The target is an FCD domain-containing protein from Rhodococcus sovatensis.

Target sequence: MYELRRTLESRGIVRAMEDSTVQHNRRSIEDEVNSWRQLLDSSFESTDVVLMDERFHTTLLAASGNSALTDALRAVNAKVRPVRMLGPMSPEDFREQIGEHIGIGELLLDGKLGDALSALEAHIDSSRDRVIARAEQAASLAGAVRT

Starting minibinder sequence: HRLARKARRKLNKTQRMVRDGAPFMDIVDQFDSSVVALMELKDAMGDDPELQRTFRELRAGQREVNAIMQRALNQ

Predicted starting complex, target first:
Amino acid sequence: MYELRRTLESRGIVRAMEDSTVQHNRRSIEDEVNSWRQLLDSSFESTDVVLMDERFHTTLLAASGNSALTDALRAVNAKVRPVRMLGPMSPEDFREQIGEHIGIGELLLDGKLGDALSALEAHIDSSRDRVIARAEQAASLAGAVRT
Amino acid sequence: HRLARKARRKLNKTQRMVRDGAPFMDIVDQFDSSVVALMELKDAMGDDPELQRTFRELRAGQREVNAIMQRALNQ
Repeated sequence: MYELRRTLESRGIVRAMEDSTVQHNRRSIEDEVNSWRQLLDSSFESTDVVLMDERFHTTLLAASGNSALTDALRAVNAKVRPVRMLGPMSPEDFREQIGEHIGIGELLLDGKLGDALSALEAHIDSSRDRVIARAEQAASLAGAVRT
Repeated sequence: HRLARKARRKLNKTQRMVRDGAPFMDIVDQFDSSVVALMELKDAMGDDPELQRTFRELRAGQREVNAIMQRALNQ
């Protein structure tokens, strides 16, 4: 599922790189970036952060246009979410994720599409590695929750 | 409110599965469903004090289930 996620999300930026008539909706990206800035001094629920992360990625993809890409990403997100919900999130991890999201969004707003693409791909790859580790841990525990 | 009833139903089912000792991944799948429903309530509740009270009650239950799941993963 993460290969498909990476392909779909990368395609959103690549569309704008390949076609000068495709431009990201600036207001959508600004609103999403601002929502993440407001979290810097906030307490958080790790389960909420998983859903907020999905919204960040679907918002960025939707901002490049083509609802079919966005619908496909939503389907991928729903399939990986149960495993993603298993991971604890430290305050340090949360702060790092906030910074990464803000950074990607700002690169898009500055028109630095190549840099935004590289940052997005690295962010997705890091998330994949964490999800794989969690899935392996859960598989080793098969049927362990008894209460 | 429809979203409040949905969120309560989803969490109640999750809590029942935990008490009954359902397979771990079945609990995880149901927990995911309940988390999504609670976020839908959060997004829709605004300043309505009755909905906010319901949200806080359900969030507390969600935290309890999450703590149980995390303890299992750390053993």

Nothing was measured at the bench, so every structure and every change in binding described here is a model's prediction.

## Trial 1: Arg63Gln

Arg63Gln, in the binder's third helix, lowered computed binding relative to the starting design, which served as the first reference. Arg63 had formed a salt bridge with Glu45 in a target loop, and the variant could not be placed reliably on the target. Glutamine is polar but uncharged, so the lost attraction to the glutamate was the likely cause. The edit was dropped.

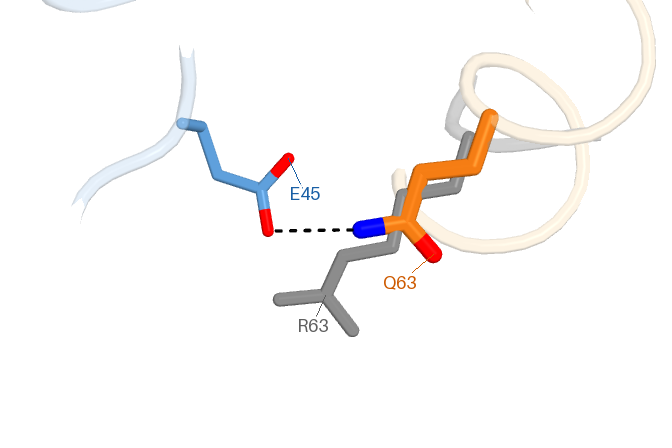
Arg63Gln beside target Glu45, with the old side chain gray, the new one orange and the target's residues blue. Each close-up shows one of several predicted models, with close polar atoms joined by dashes; the text follows the consensus of the predictions, so the two can differ.

## Trial 2: Lys42Arg and Gln62Glu

Together, Lys42Arg and Gln62Glu produced a large predicted loss. Lys42, in the second helix, had paired with target Asp48, while Gln62, in the third, had hydrogen-bonded to target Thr47. The variant's position was too uncertain to show new contacts. Arginine preserved the positive charge, whereas glutamate brought a negative one toward an already acidic patch. Repulsion was plausible, but the two edits were not tested separately, and neither was kept.

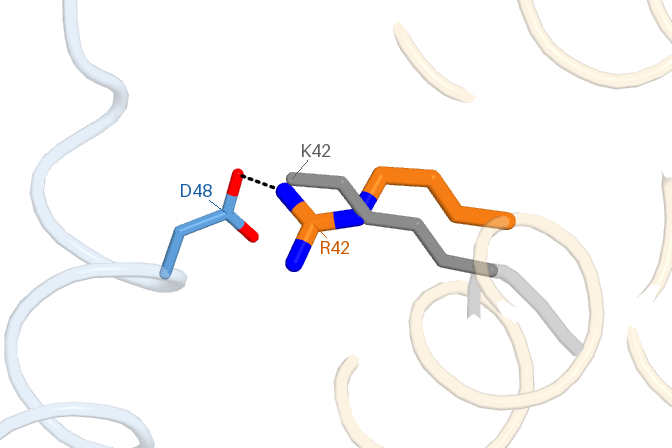
Lys42Arg with target Asp48.

## Trial 3: Asp32Glu and Leu73Val

Computed binding went down with Asp32Glu and Leu73Val. In the reference, Asp32 on the second helix lay against target Arg81 and Pro82, forming a salt bridge with the arginine. Leu73, near the end of the third helix, contacted target Leu86, Gln137 and Leu141. No dependable complex emerged for the variant. The longer glutamate may have fitted poorly, or the shorter valine may have fallen short of its nonpolar partners. Both edits were discarded.

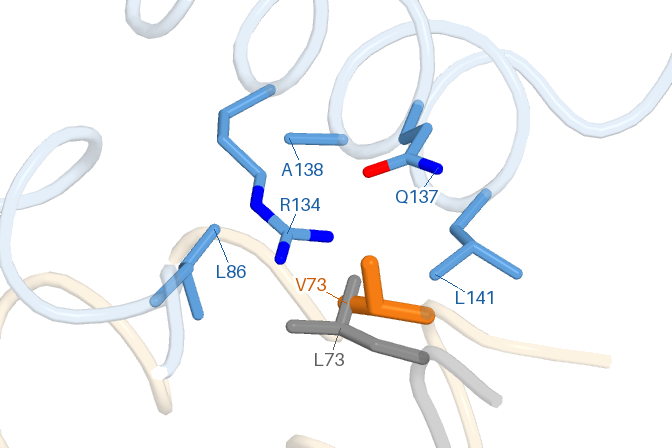
Leu73Val among target Leu86, Arg134, Gln137, Ala138 and Leu141.

## Trial 4: Asp32Gln and Arg63Lys

The pair Asp32Gln and Arg63Lys left computed binding essentially unchanged. Gln32 still rested against target Arg81 and Pro82, with a hydrogen bond replacing the salt bridge, and Lys63 preserved the charge pair with target Glu45. Elsewhere, binder Val36 gained contact with target Leu51, and binder Gln62 lost its hydrogen bond to Thr47. The result suggested that position 32 could do without a negative charge and that lysine could stand in at 63. The reference was retained.

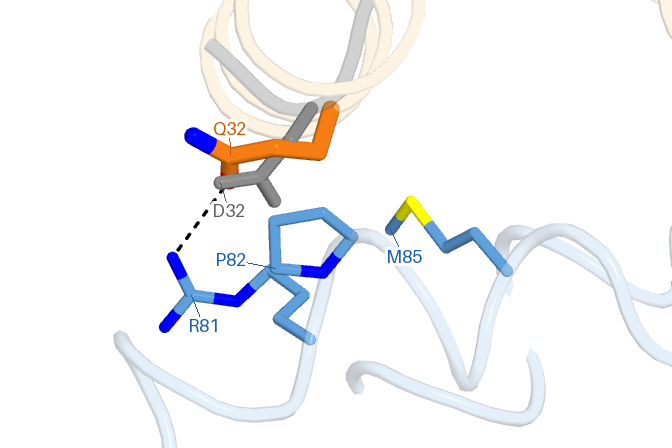
Asp32Gln near target Arg81, Pro82 and Met85.

## Trial 5: Leu73Lys

On its own, Leu73Lys caused a large predicted loss and was rejected. The leucine had nestled against target Leu86, Gln137 and Leu141, with a backbone hydrogen bond to Gln137, and the lysine variant had no well-defined placement. Burying a charge among leucines is costly because it gives up water without gaining a partner. This result, like the earlier one involving valine, was consistent with a need for a sizeable nonpolar side chain here.

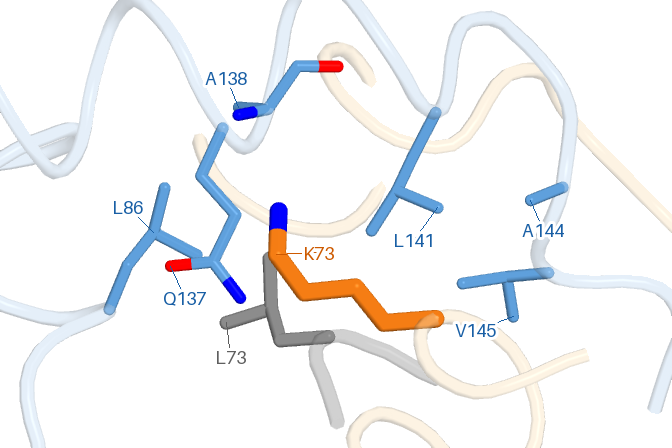
Leu73Lys, with the variant laid onto the earlier design's pose, near target Leu86, Gln137, Ala138 and Leu141.

## Trial 6: Val28Thr and Gln70Glu

With Val28Thr and Gln70Glu, computed binding fell sharply. Val28, in the second helix, had leaned on target Pro82 and Leu86, and Gln70, in the third, had hydrogen-bonded to the backbone of Leu86. The variant could not be positioned with confidence. Threonine brought a hydroxyl to a nonpolar surface, and glutamate, unlike glutamine, normally cannot donate a hydrogen bond to a backbone carbonyl. Either change could have been responsible, and both were dropped.

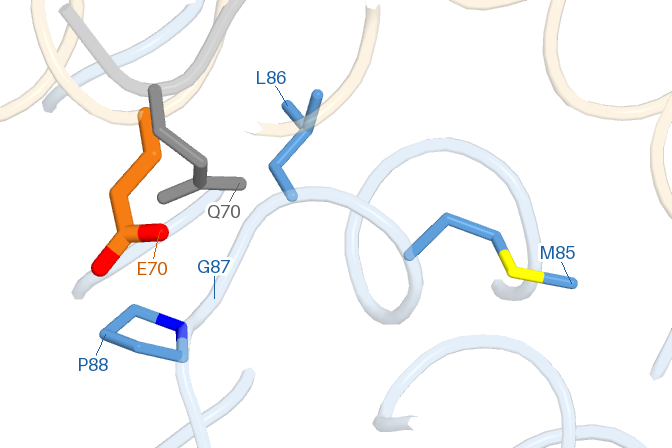
Gln70Glu beside target Met85, Leu86, Gly87 and Pro88.

## Trial 7: Val18Ala and Asn66Ser

A predicted loss followed Val18Ala and Asn66Ser, so the reference stayed. Position 18, in the first helix, made no persistent target contact before or after. Asn66, in the third helix, had only grazed target Ser46 and Met85, and serine held no lasting contact. Binder Leu73 also slipped away from target Leu141. These small changes did not clearly explain the outcome.

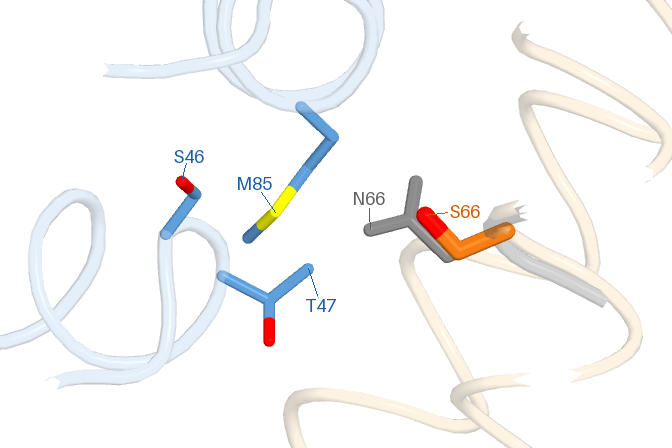
Asn66Ser near target Ser46, Thr47 and Met85.

## Trial 8: Asp32Ser and Met69Leu

Asp32Ser and Met69Leu raised computed binding. Ser32 stayed against target Pro82 but gave up the salt bridge to Arg81. In the third helix, Met69 had brushed target Leu86, while Leu69 made no consistent contact. Binder Val36 gained contact with target Leu51. A smaller residue at 32 may have let the helix settle closer, although neither edit could be credited alone. As in trial 4, the salt bridge appeared dispensable. This variant became the reference.

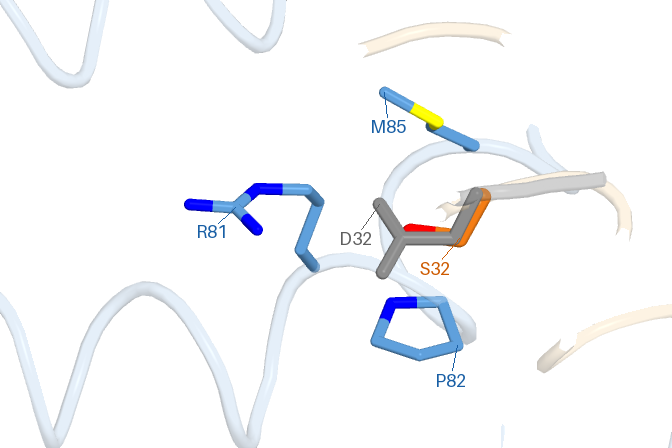
Asp32Ser with target Arg81, Pro82 and Met85.

## Trial 9: Val28Ile and Val36Asp

Combining Val28Ile with Val36Asp drove computed binding far down. Both valines sat on the second helix, Val28 against target Pro82 and Leu86, and Val36 against target Leu51 and Arg81. The variant yielded no trustworthy arrangement. Aspartate might in principle have paired with Arg81, but it also placed a charge beside a leucine, while isoleucine added bulk at 28. Either could have disturbed the fit, and neither was carried forward.

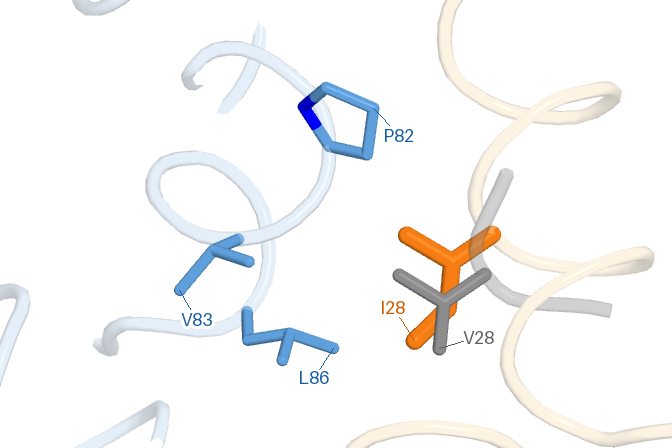
Val28Ile near target Pro82, Val83 and Leu86.

## Trial 10: Val35Tyr and Arg59Gln

The edits Val35Tyr and Arg59Gln gave a large predicted loss. Val35, in the second helix, had fitted against target Thr47 and Met85. Arg59, in the third, had lain along target Glu45 and formed a salt bridge with Asp48. The variant's placement was unresolved. Tyrosine may have been too large for the space, and glutamine removed a positive charge facing two acidic residues. The reference was unchanged.

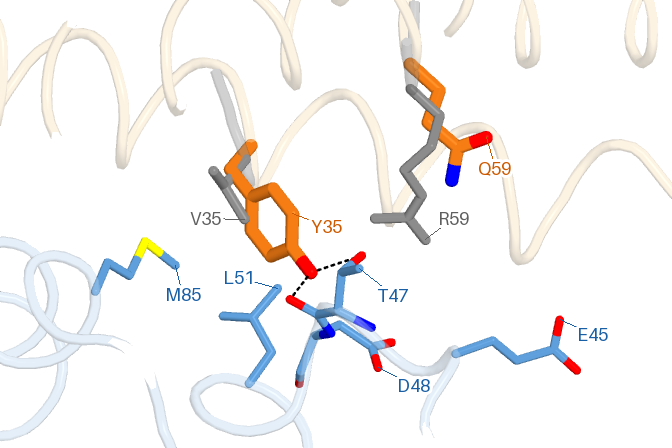
Val35Tyr and Arg59Gln with target Glu45, Thr47, Asp48, Leu51 and Met85.

## Trial 11: Val28Ala

The single edit Val28Ala brought a predicted gain. Alanine only skimmed target Pro82 and Leu86, where valine had made fuller contact. The neighboring binder residue Asp29 now reached Pro82, while binder Leu73 lost contact with target Leu141. Trimming the side chain may have relieved crowding, and alanine also suits a helix better than branched valine does. Less contact at one position could thus accompany a better design, and the variant became the reference.

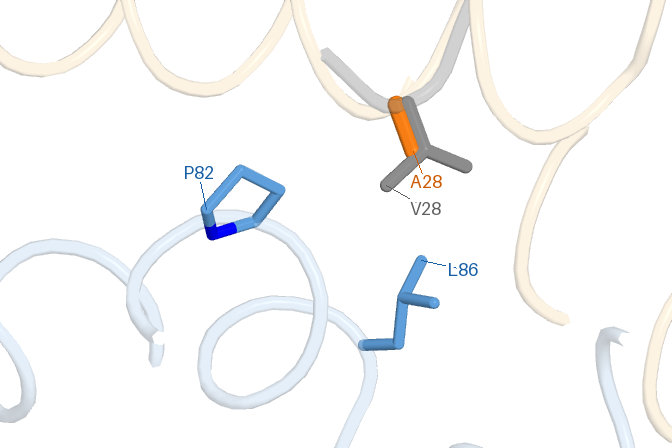
Val28Ala facing target Pro82 and Leu86.

## Trial 12: Ala28Val and Val35His

Computed binding dropped steeply with Ala28Val and Val35His. Val28 regained its contacts with target Pro82 and Leu86. His35 kept those with Thr47 and Met85 and added hydrogen bonds to Thr47 and Asp48, while binder Phe31 reached Met85. However, binder Lys42 lost its salt bridge to Asp48, and binder Arg59 no longer lay along Glu45. Restoring valine undid the previous edit, and histidine may have added to the cost by competing for Asp48. Both edits were rejected.

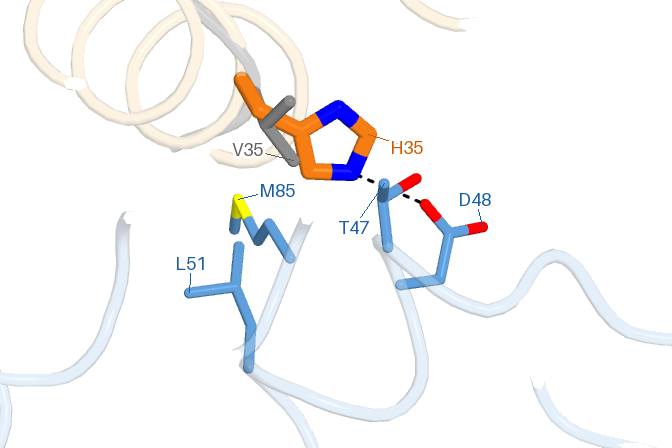
Val35His among target Thr47, Asp48, Leu51 and Met85.

## Trial 13: Arg59Tyr and Arg63Lys

A large predicted loss came from Arg59Tyr with Arg63Lys. Tyr59 still touched target Glu45 but offered Asp48 only a hydrogen bond in place of a salt bridge. Lys63 touched Glu45 without forming a charge pair, and binder Lys42 lost its bridge to Asp48. Because Lys63 had been tolerated in trial 4, losing Arg59 was the likelier cause, though it was not isolated. The salt bridges seemed to depend on one another. The reference stood.

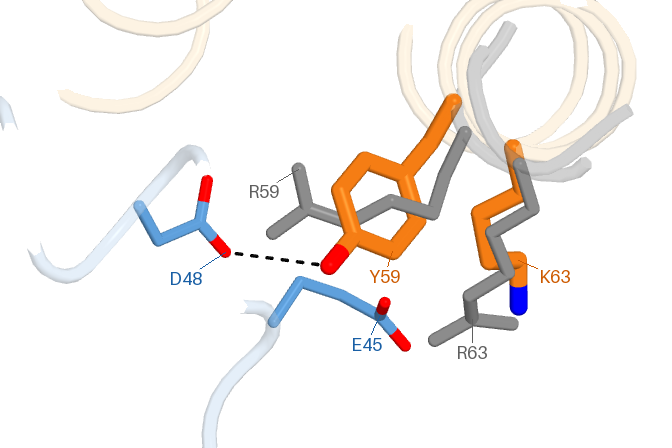
Arg59Tyr and Arg63Lys opposite target Glu45 and Asp48.

## Trial 14: His1Asn and Asp29Val

With His1Asn and Asp29Val, computed binding rose sharply. Position 1, at the binder's amino terminus, had no stable target contact in either form. Val29, in the second helix, lay against target Pro82 as aspartate had, but offered a nonpolar surface better matched to the proline ring. Binder Phe24 and Ile27 also gained contact with target Val145, and Ala22 formed a backbone-to-backbone hydrogen bond with it. Location made Val29 the more plausible contributor, but the edits were not separated. Both entered the new reference.

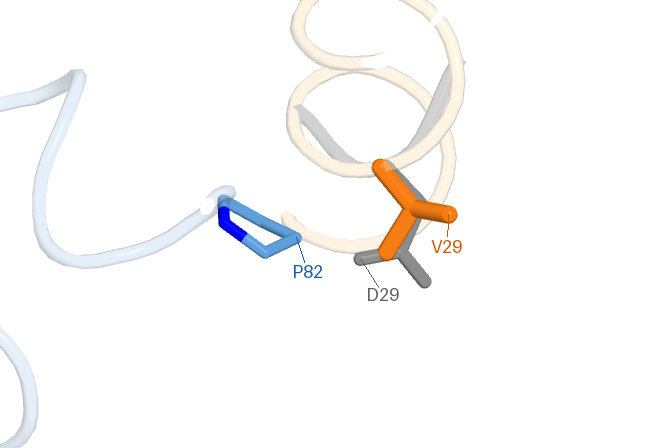
Asp29Val against target Pro82.

## Trial 15: Phe24Asp

Phe24Asp sent computed binding down. The phenylalanine, near the start of the second helix, had spanned target Leu86, Ala138, Leu141 and Val145, whereas aspartate reached only Leu141. The contacts of binder Ala22 and Ile27 with Val145 disappeared too. The aromatic ring had apparently gathered a hydrophobic cluster that a short, charged side chain could not sustain. Phe24 was retained.

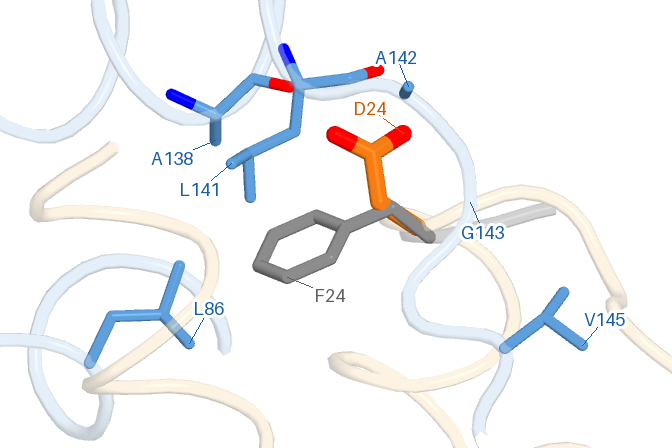
Phe24Asp near target Leu86, Ala138, Leu141 and Val145.

## Trial 16: Ala28Trp and Val36Tyr

Ala28Trp and Val36Tyr resulted in a large predicted loss and were discarded. Ala28 had lightly met target Pro82 and Leu86, and Val36 had rested on target Leu51 and Arg81. No reliable complex was obtained. Two aromatic side chains probably overfilled this face of the helix, in keeping with the preference for alanine at 28, although their separate effects were unknown.

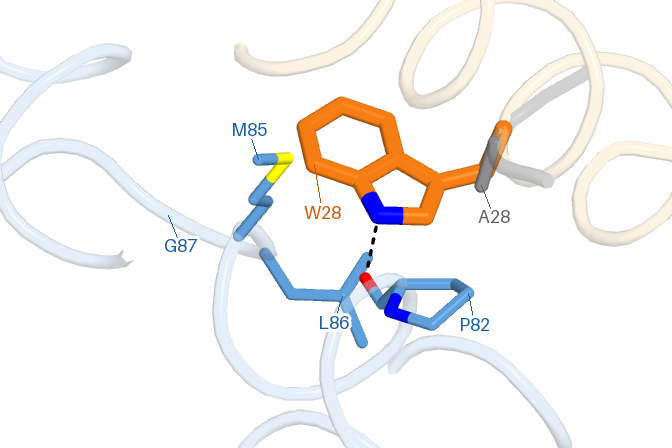
Ala28Trp beside target Pro82, Met85, Leu86 and Gly87.

## The final design

The best design came from trial 14 and carried His1Asn, Val28Ala, Asp29Val, Asp32Ser and Met69Leu. It showed a large predicted gain over the start, and its interface was modelled with confidence.

Final sequence: NRLARKARRKLNKTQRMVRDGAPFMDIAVQFSSSVVALMELKDAMGDDPELQRTFRELRAGQREVNAILQRALNQ

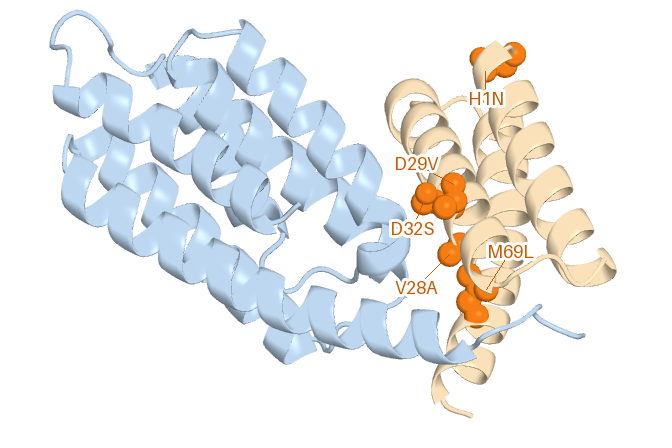
The whole final complex, with the target pale blue, the binder pale orange and the side chains that differ from the start shown as orange spheres.

At the target's acidic Glu45 and Asp48, the predictions favored positive charges, supplied by binder Lys42, Arg59 and Arg63. Variants that neutralized 59 or 63, or added an acid at 62, all fared worse. Around target Leu86 and the stretch from Gln137 to Val145, they favored substantial hydrophobic side chains, notably binder Phe24 and Leu73, where charges should be avoided. Ile27 and Leu69 added nonpolar contact, while Gln70 and the backbone of Ala22 hydrogen-bonded to the target's backbone.

Facing target Pro82, the predictions favored compact, uncharged residues: alanine at 28 and, with less direct evidence, valine at 29 and serine at 32. Binder Val35 and Val36, flanked by Phe31 and Met39, covered target Thr47, Leu51, Arg81 and Met85. Every variant with a bulkier or charged residue at 35 or 36 lost computed binding, though each also carried a second edit. Overall, the predictions favored a close-fitting second helix, with hydrophobic contacts at one end and intact salt bridges at the other.